The target is a dynein light chain from Streptophyta.

Target sequence: MATSSSEMQSPVMAMPTMDREAFLKMAKYPLVKHSDMVEEVRLEAVEMVITAIEKHGTNYELGARNIKDIMDKKFGGPWHCVIGEYFAFHITHEVKTFLYMFASGCHAIILWKG

Starting binder: QSYDEQVEALSRYVKRVLGLPDDSRDMRRFRTFIERYVLAVERGEMKPATELPSADQLRLYLEILRAQ

Folding the sequences together gives this model.
């Protein structure tokens, strides 16, 4: 047996082996990557993001507009929203108003006030 | 052991096994899933896996990711 463990010595984590149903559930699970919102606001914002994405699907611009409009009405504006599959960003935001999450497969969402 | 190191290492494994271009949409699909997994492990929501998926398993995952 060849010694091929050099790639396994680094900080490589293994990945789970899953059946189709389990993998699909994990791939669609909404997951907050980073937020400074207080818990109550964060949970409401996450629900609004999930609802908007379910409603508008791959119409990313309309989904982002919908999220911004709802947040403006509920919490006072101006809010801003970006939806994409992979992007870098650097923003300045009001304290306790930032949310960066994944939803609906490979969607990434940032939401902030400023 | 850092979040970024784990994501990059797993992404490199997937890229190598499936032969995917670096800036492909398929790599972006996988990277997003990898980030979910690494976050879940870091938060104690999942146990770390102990082995890497086979090429056949990765192709199944990609098929599912493409359907979303």
């Amino acid at each position: 047996m060849a010694t091929s463990s050099s790639e396994m010595q680094s900080p490589v984590m293994a990945m789970p082996t899953m059946d189709r149903e389990a993998f699909l559930k994990m791939a669609k699970y909404p997951l907050v990557k980073h937020s400074d919102m207080v818990e109550e606001v964060r949970l409401e914002a996450v629900e609004m993001v999930i609802t908007a994405i379910e409603k508008h699907g791959t119409n990313y611009e309309l989904g982002a507009r919908n999220i911004k409009d709802i947040m403006d009405k509920k919490f006072g504006g101006p809010w801003h929203c970006v939806i994409g599959e992979y992007f870098a960003f650097h923003i300045t935001h009001e304290v306790k108003t930032f949310l960066y999450m994944f939803a609906s497969g490979c969607h990434a969402i940032i939401l902030w006030k400023g | 052991q850092s979040y970024d190191e784990q994501v990059e290492a797993l992404s490199r494994y997937v890229k190598r096994v499936l032969g995917l271009p670096d800036d492909s949409r398929d790599m972006r699909r996988f990277r997003t899933f990898i980030e979910r997994y690494v976050l879940a492990v870091e938060r104690g929501e999942m146990k770390p896996a102990t082995e890497l998926p086979s090429a056949d398993q990765l192709r199944l995952y990609l098929e599912i990711l493409r359907a979303q």

All structures and outcomes here come from computational predictions of the binding interface, not from measurements.

## Round 1: E35W and Y61V

Binder Glu35 forms a salt bridge with target Lys33 and touches Phe102. Binder Tyr61 contacts target Met15, Met18 and Phe23 and hydrogen-bonds to the Pro16 and Met18 backbone. The variant is a far poorer predicted binder than the starting design, which remains the reference. It cannot be placed reliably. Valine lacks tyrosine's reach and hydroxyl, a plausible cause, though the bulky tryptophan may contribute.

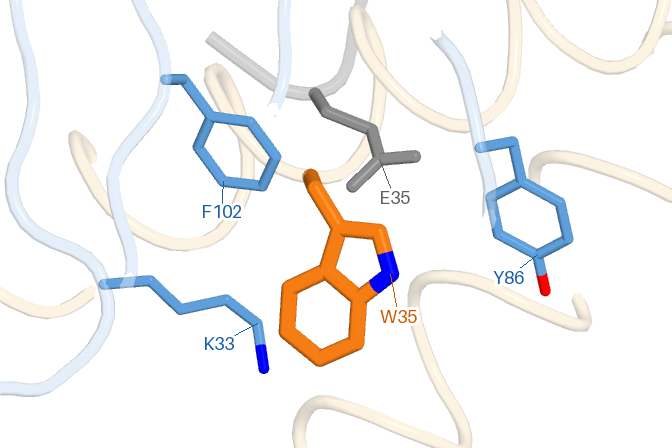
E35W near target Lys33, Tyr86 and Phe102, with the old side chain gray, the new one orange and target residues blue. Here and below, any dashes link polar atoms that lie close in one sampled model; the text follows the consensus of the predictions, so the two can differ.

## Round 2: M46V

Binder loop residue Met46 rests against target Pro16 and Met26. Predicted binding hardly changes, and the reference stands. Valine keeps only the Met26 contact, suggesting that reaching Pro16 matters little.

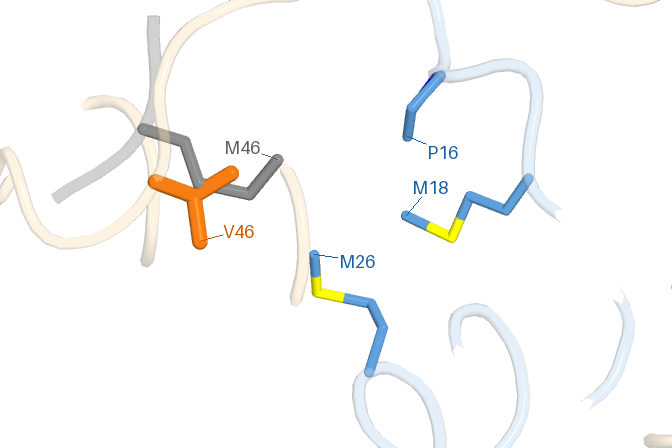
M46V with target Pro16, Met18 and Met26.

## Round 3: F33Y

Phe33, in binder helix 2, sits among target Met15, Phe23, Met26 and Ala27. The mutation is computed to be neutral and is not kept. Tyrosine retains target Phe23 and Met26, while binder Ile34 picks up Met15, perhaps compensating.

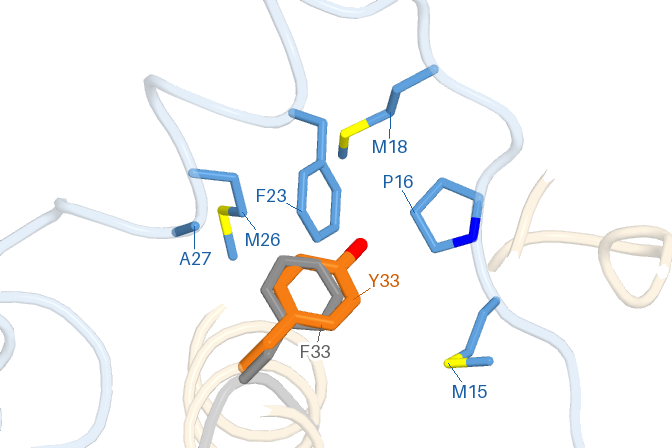
F33Y among target Met15, Phe23, Met26 and Ala27.

## Round 4: Q6N

Gln6, in binder helix 1, touches target Met13. The variant is predicted to bind like the reference, which stays. The shorter amide makes the same contact.

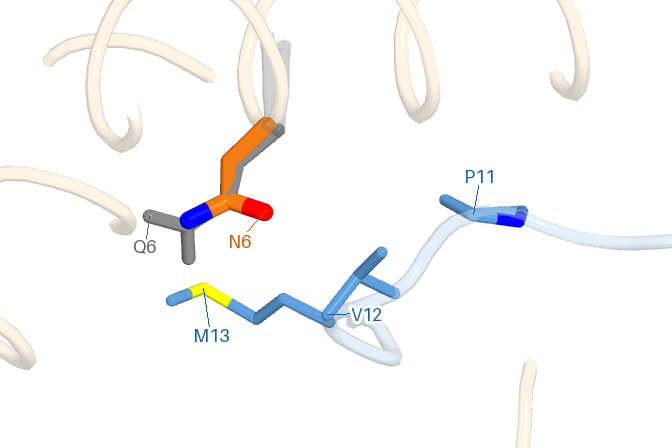
Q6N beside target Pro11, Val12 and Met13.

## Round 5: E35Q

This mutation removes the charge from binder Glu35, which pairs with target Lys33 and touches Phe102. The computed effect is negligible, so glutamate stays. Glutamine lies against target Tyr86 and Phe102, and the salt bridge appears dispensable.

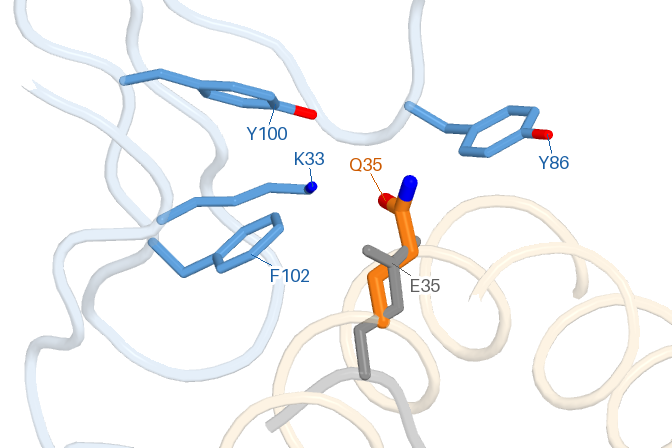
E35Q near target Lys33, Tyr86 and Phe102.

## Round 6: R16Q

Arg16, in binder helix 1, has no consistent target contact. Predicted binding holds level, as does the reference. Glutamine finds no lasting partner either, as expected away from the interface.

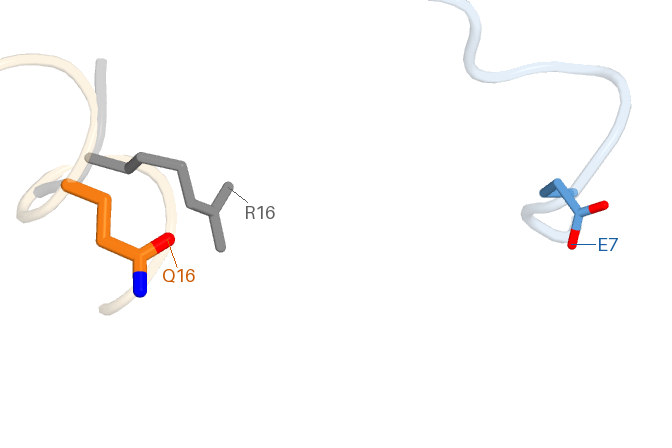
R16Q with target Glu7.

## Round 7: L39E and A49S

Binder Leu39, in helix 2, contacts target Leu31 and Lys33, and binder loop residue Ala49 meets target Ala14, Met15 and Pro16. Together the mutations are computed to be strongly unfavorable and are dropped. No dependable pose emerges. Both put polar groups against largely nonpolar surfaces, so either could be responsible.

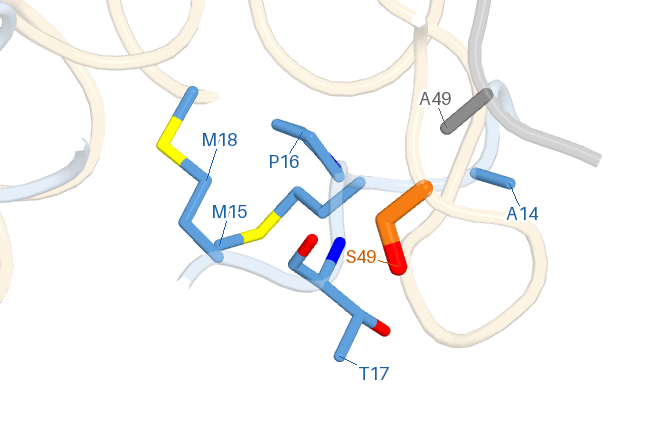
A49S overlaid on the earlier design's pose, beside target Ala14 through Met18.

## Round 8: L39V

Binder Leu39, against target Leu31 and Lys33, now changes alone. The result is an equivalent predicted binder and is not adopted. Valine keeps target Leu31 but loses Lys33, so a smaller hydrophobic group seems sufficient.

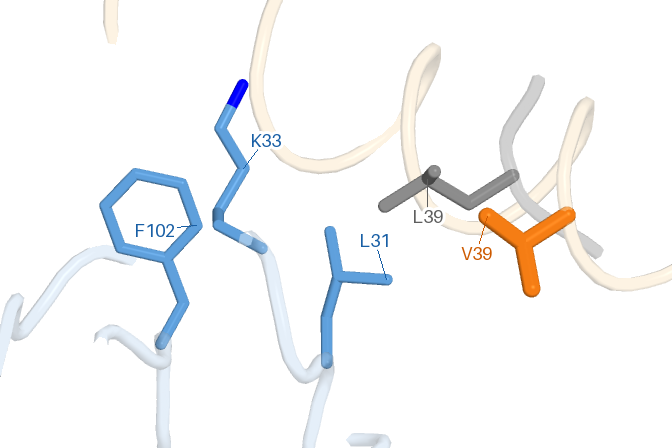
L39V near target Leu31, Lys33 and Phe102.

## Round 9: T50L and L60E

Binder Thr50, in the loop, grazes target Ala14, and binder Leu60, in helix 3, grazes target Arg20. The pair makes little computed difference and is set aside. Both contacts stay marginal, and the glutamate forms no salt bridge with that arginine.

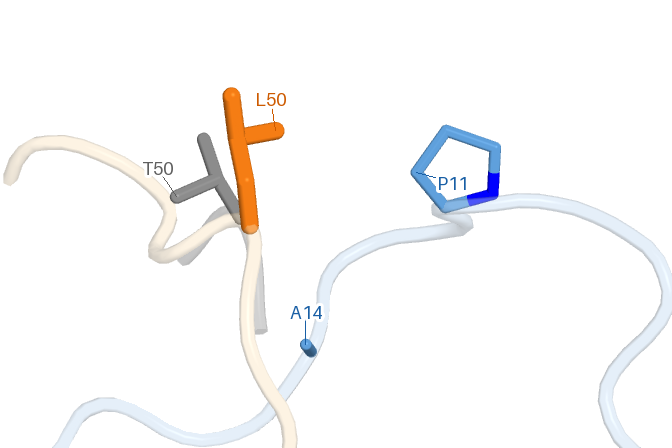
T50L near target Pro11 and Ala14.

## Round 10: E5R and T50I

Binder Glu5, in helix 1, has no regular partner, and binder Thr50 only brushes target Ala14. Predicted binding is essentially unchanged, so neither mutation is kept. The arginine skims target Ser10 and the isoleucine skims Ala14, probably too lightly to matter.

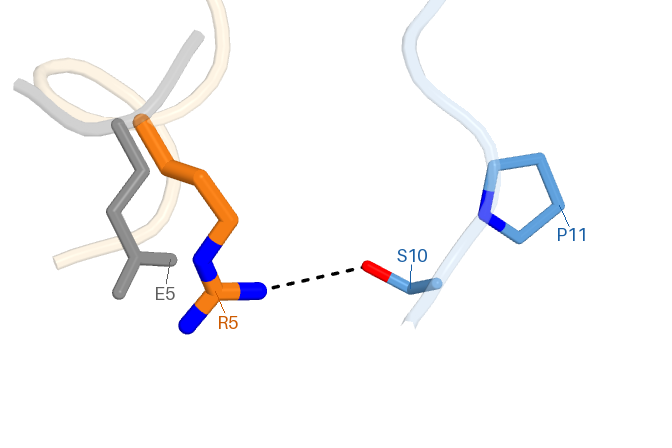
E5R near target Ser10 and Pro11.

## Round 11: Y37E and P53E

Binder Tyr37, in helix 2, hydrogen-bonds to the target Ala14 backbone and contacts Met15, Pro16 and Met26. Binder loop residue Pro53 also touches target Met15. This variant is a much poorer predicted binder and is discarded. Its position on the target is uncertain. Charges beside these nonpolar residues are probably costly, though the mutations cannot be judged separately.

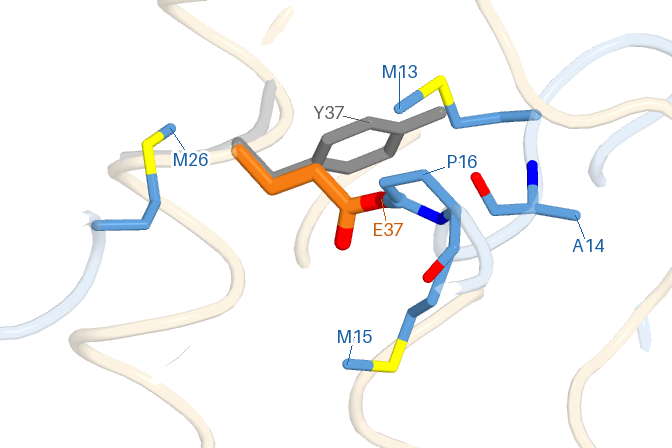
Y37E near target Ala14, Met15, Pro16 and Met26.

## Round 12: Q6Y and A9L

In binder helix 1, Gln6 touches target Met13 and Ala9 touches target Val12. Enlarging both is computed to be neutral, leaving the reference in place. The tyrosine meets target Pro11 and Val12 and the leucine takes Met13, apparently trading contacts without net gain.

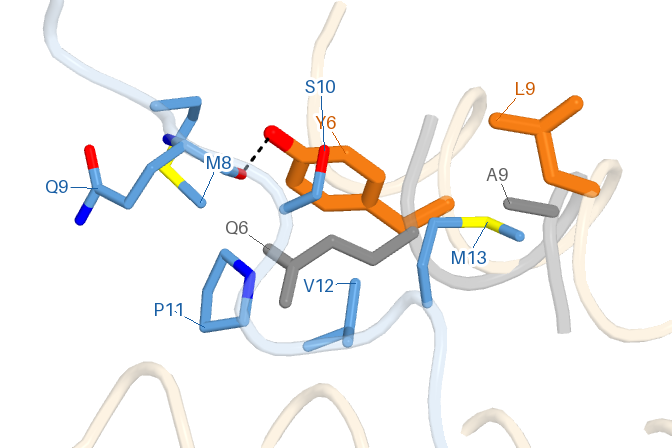
Q6Y and A9L along target Met8 through Met13.

## Round 13: L10P

Leu10, in binder helix 1, lies against target Met13, Ala14 and Met15. Proline is computed to be highly unfavorable and is not kept. The model settles on no clear binding mode. Proline lacks a backbone amide hydrogen and can bend a helix, which this particular sequence may not accommodate.

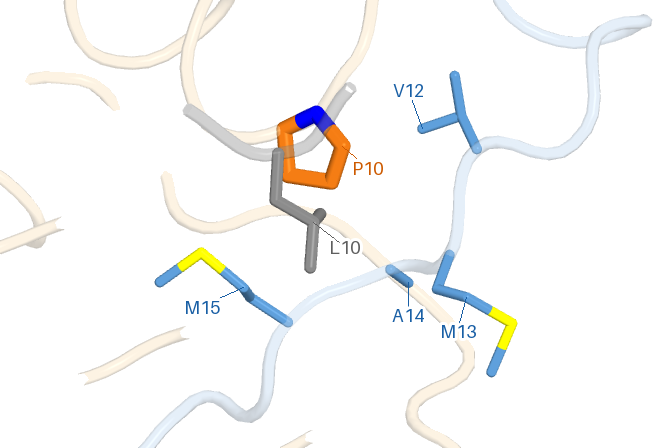
L10P overlaid on the earlier design's pose, beside target Val12 through Met15.

## Round 14: Y3F

Tyr3, in binder helix 1, leans on target Lys33. The variant matches the reference as a predicted binder and does not replace it. Phenylalanine keeps the contact, so the hydroxyl seems unnecessary.

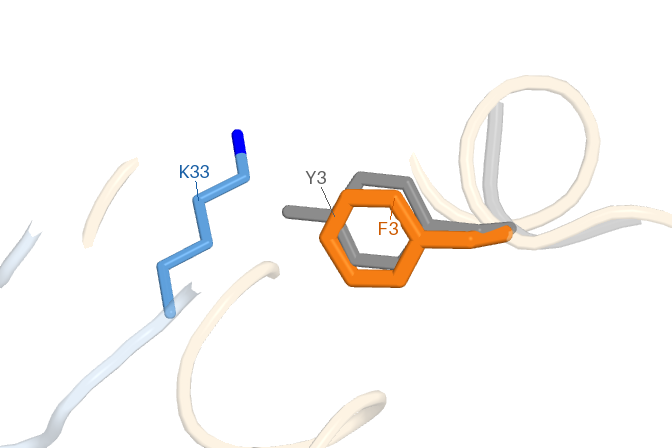
Y3F beside target Lys33.

## Round 15: R25H and Y61A

Binder Arg25, in helix 2, forms a salt bridge with target Glu85. Binder Tyr61, in helix 3, touches target Met15, Met18 and Phe23 and bonds to the Pro16 and Met18 backbone. The variant is a poorer predicted binder, so the reference stays. Again no pose is trustworthy. Removing Tyr61 is shared with round 1, which points to its importance, but losing the arginine may also count.

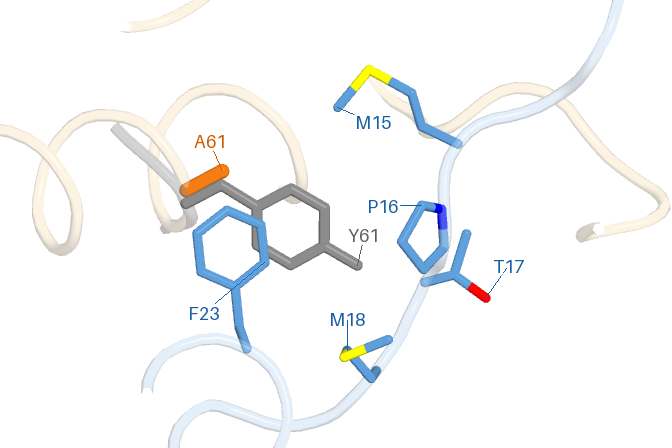
Y61A near target Met15, Pro16, Met18 and Phe23.

## Round 16: P53A

Binder loop residue Pro53 contacts target Met15. Alanine gives a better predicted binder, which becomes the reference. It keeps the contact and adds a backbone-to-backbone hydrogen bond with target Met15. Unlike proline, alanine has an amide hydrogen to donate, which likely explains the gain.

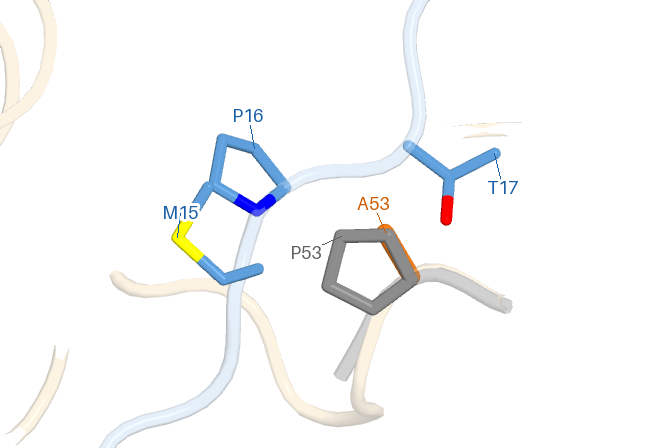
P53A beside target Met15, Pro16 and Thr17.

## Round 17: L10P and T32I

Binder Leu10 contacts target Met13, Ala14 and Met15, while Thr32, in binder helix 2, contacts target Phe102 and Cys106. The pair is computed to be favorable and is carried forward. Both positions keep their partners, and binder Arg28 gains hydrogen bonds to the target Glu85 and Cys106 backbone. Isoleucine may suit this nonpolar patch better than threonine, but its effect is not isolated. The contacts do not explain the contrast with round 13; proline's effect seems to depend on T32I, P53A or both.

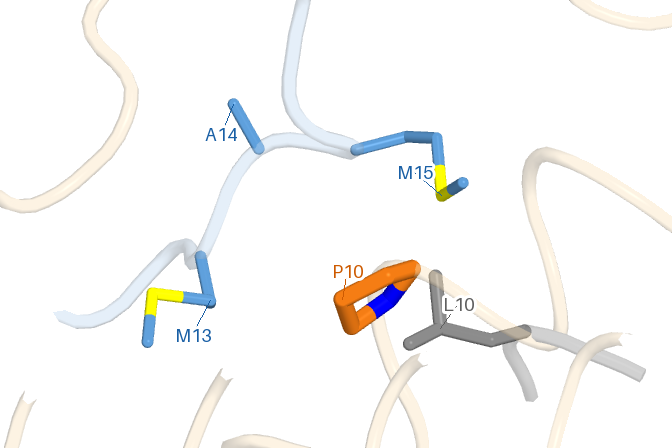
L10P beside target Met13, Ala14 and Met15.

## Round 18: M46Q and L52N

In the binder loop, Met46 touches target Met18 and Met26, and Leu52 touches target Ala14. The mutations yield a better predicted binder, the new reference. Gln46 retains only target Met26. Asn52 keeps target Ala14 and adds a hydrogen bond to the Met15 backbone. That bond may help by securing the target's loop, though the credit belongs to the pair.

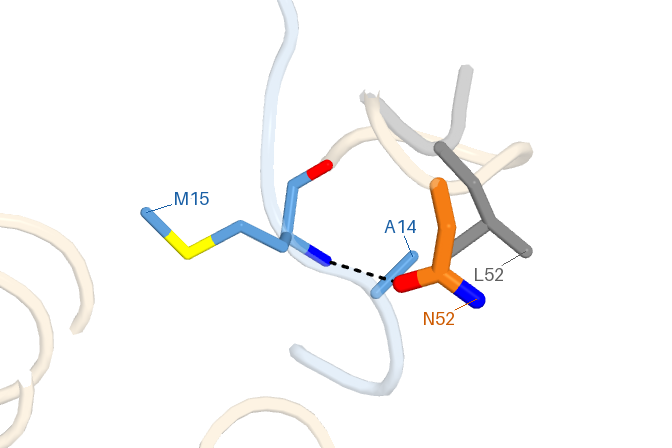
L52N beside target Ala14 and Met15.

## Round 19: E51T

In the reference, binder loop residue Glu51 makes only glancing contact with target Ala14 and Met15. Threonine is computed to be favorable and is kept. Its own contacts are just as faint and do not explain the gain. Elsewhere, binder Pro10 gains contact with target Val12, so the effect may be indirect.

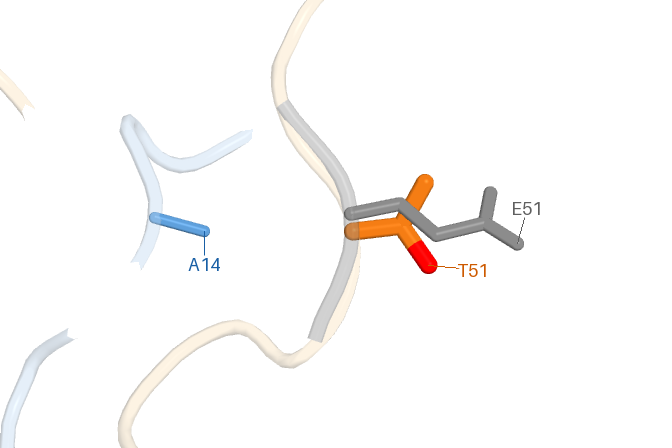
E51T near target Ala14.

## The final design

The best design comes from round 19 and carries L10P, T32I, M46Q, E51T, L52N and P53A. It is a far better predicted binder than the start, with a confidently modelled interface.

Final binder: QSYDEQVEAPSRYVKRVLGLPDDSRDMRRFRIFIERYVLAVERGEQKPATTNASADQLRLYLEILRAQ

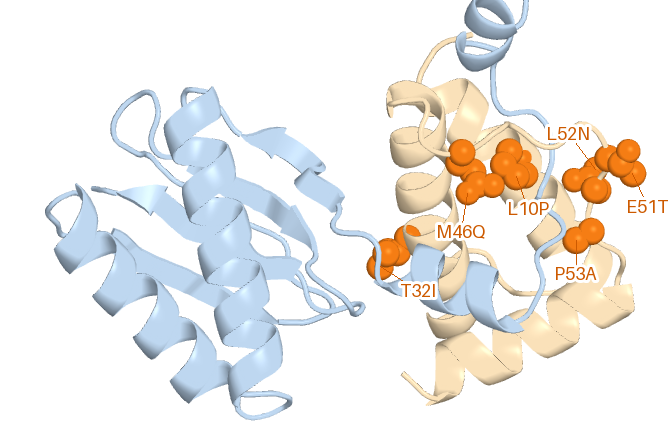
The final complex, with the target pale blue, the binder pale orange and side chains that differ from the start as orange spheres.

## What the target wants

The predictions favor gripping the target loop from Val12 to Met18 with both nonpolar contacts and backbone hydrogen bonds. Binder Ala53 and Asn52 bond to the target Met15 backbone, and binder Gln57 and Tyr61 to that of Met18. Position 53 does better with alanine's free backbone amide than with proline.

Aromatic side chains at binder positions 33, 37 and 61 cover the hydrophobic surface formed by target Met15, Met18, Phe23 and Met26, while binder Ile32 and Leu39 meet target Phe102 and Leu31, respectively. Binder Arg25 and Arg28 pair with target Glu85, and binder Arg36, never mutated, bonds to the backbone of target Ala27, Tyr29, Ala103 and Gly105.

The predictions argue against shrinking binder Tyr61 or placing acids at binder positions 37, 39 and 53, although all that evidence comes from paired mutations. Proline at binder position 10 is tolerated only in some sequence contexts, and extra bulk at peripheral positions 5, 6, 9 and 50 brings no predicted benefit.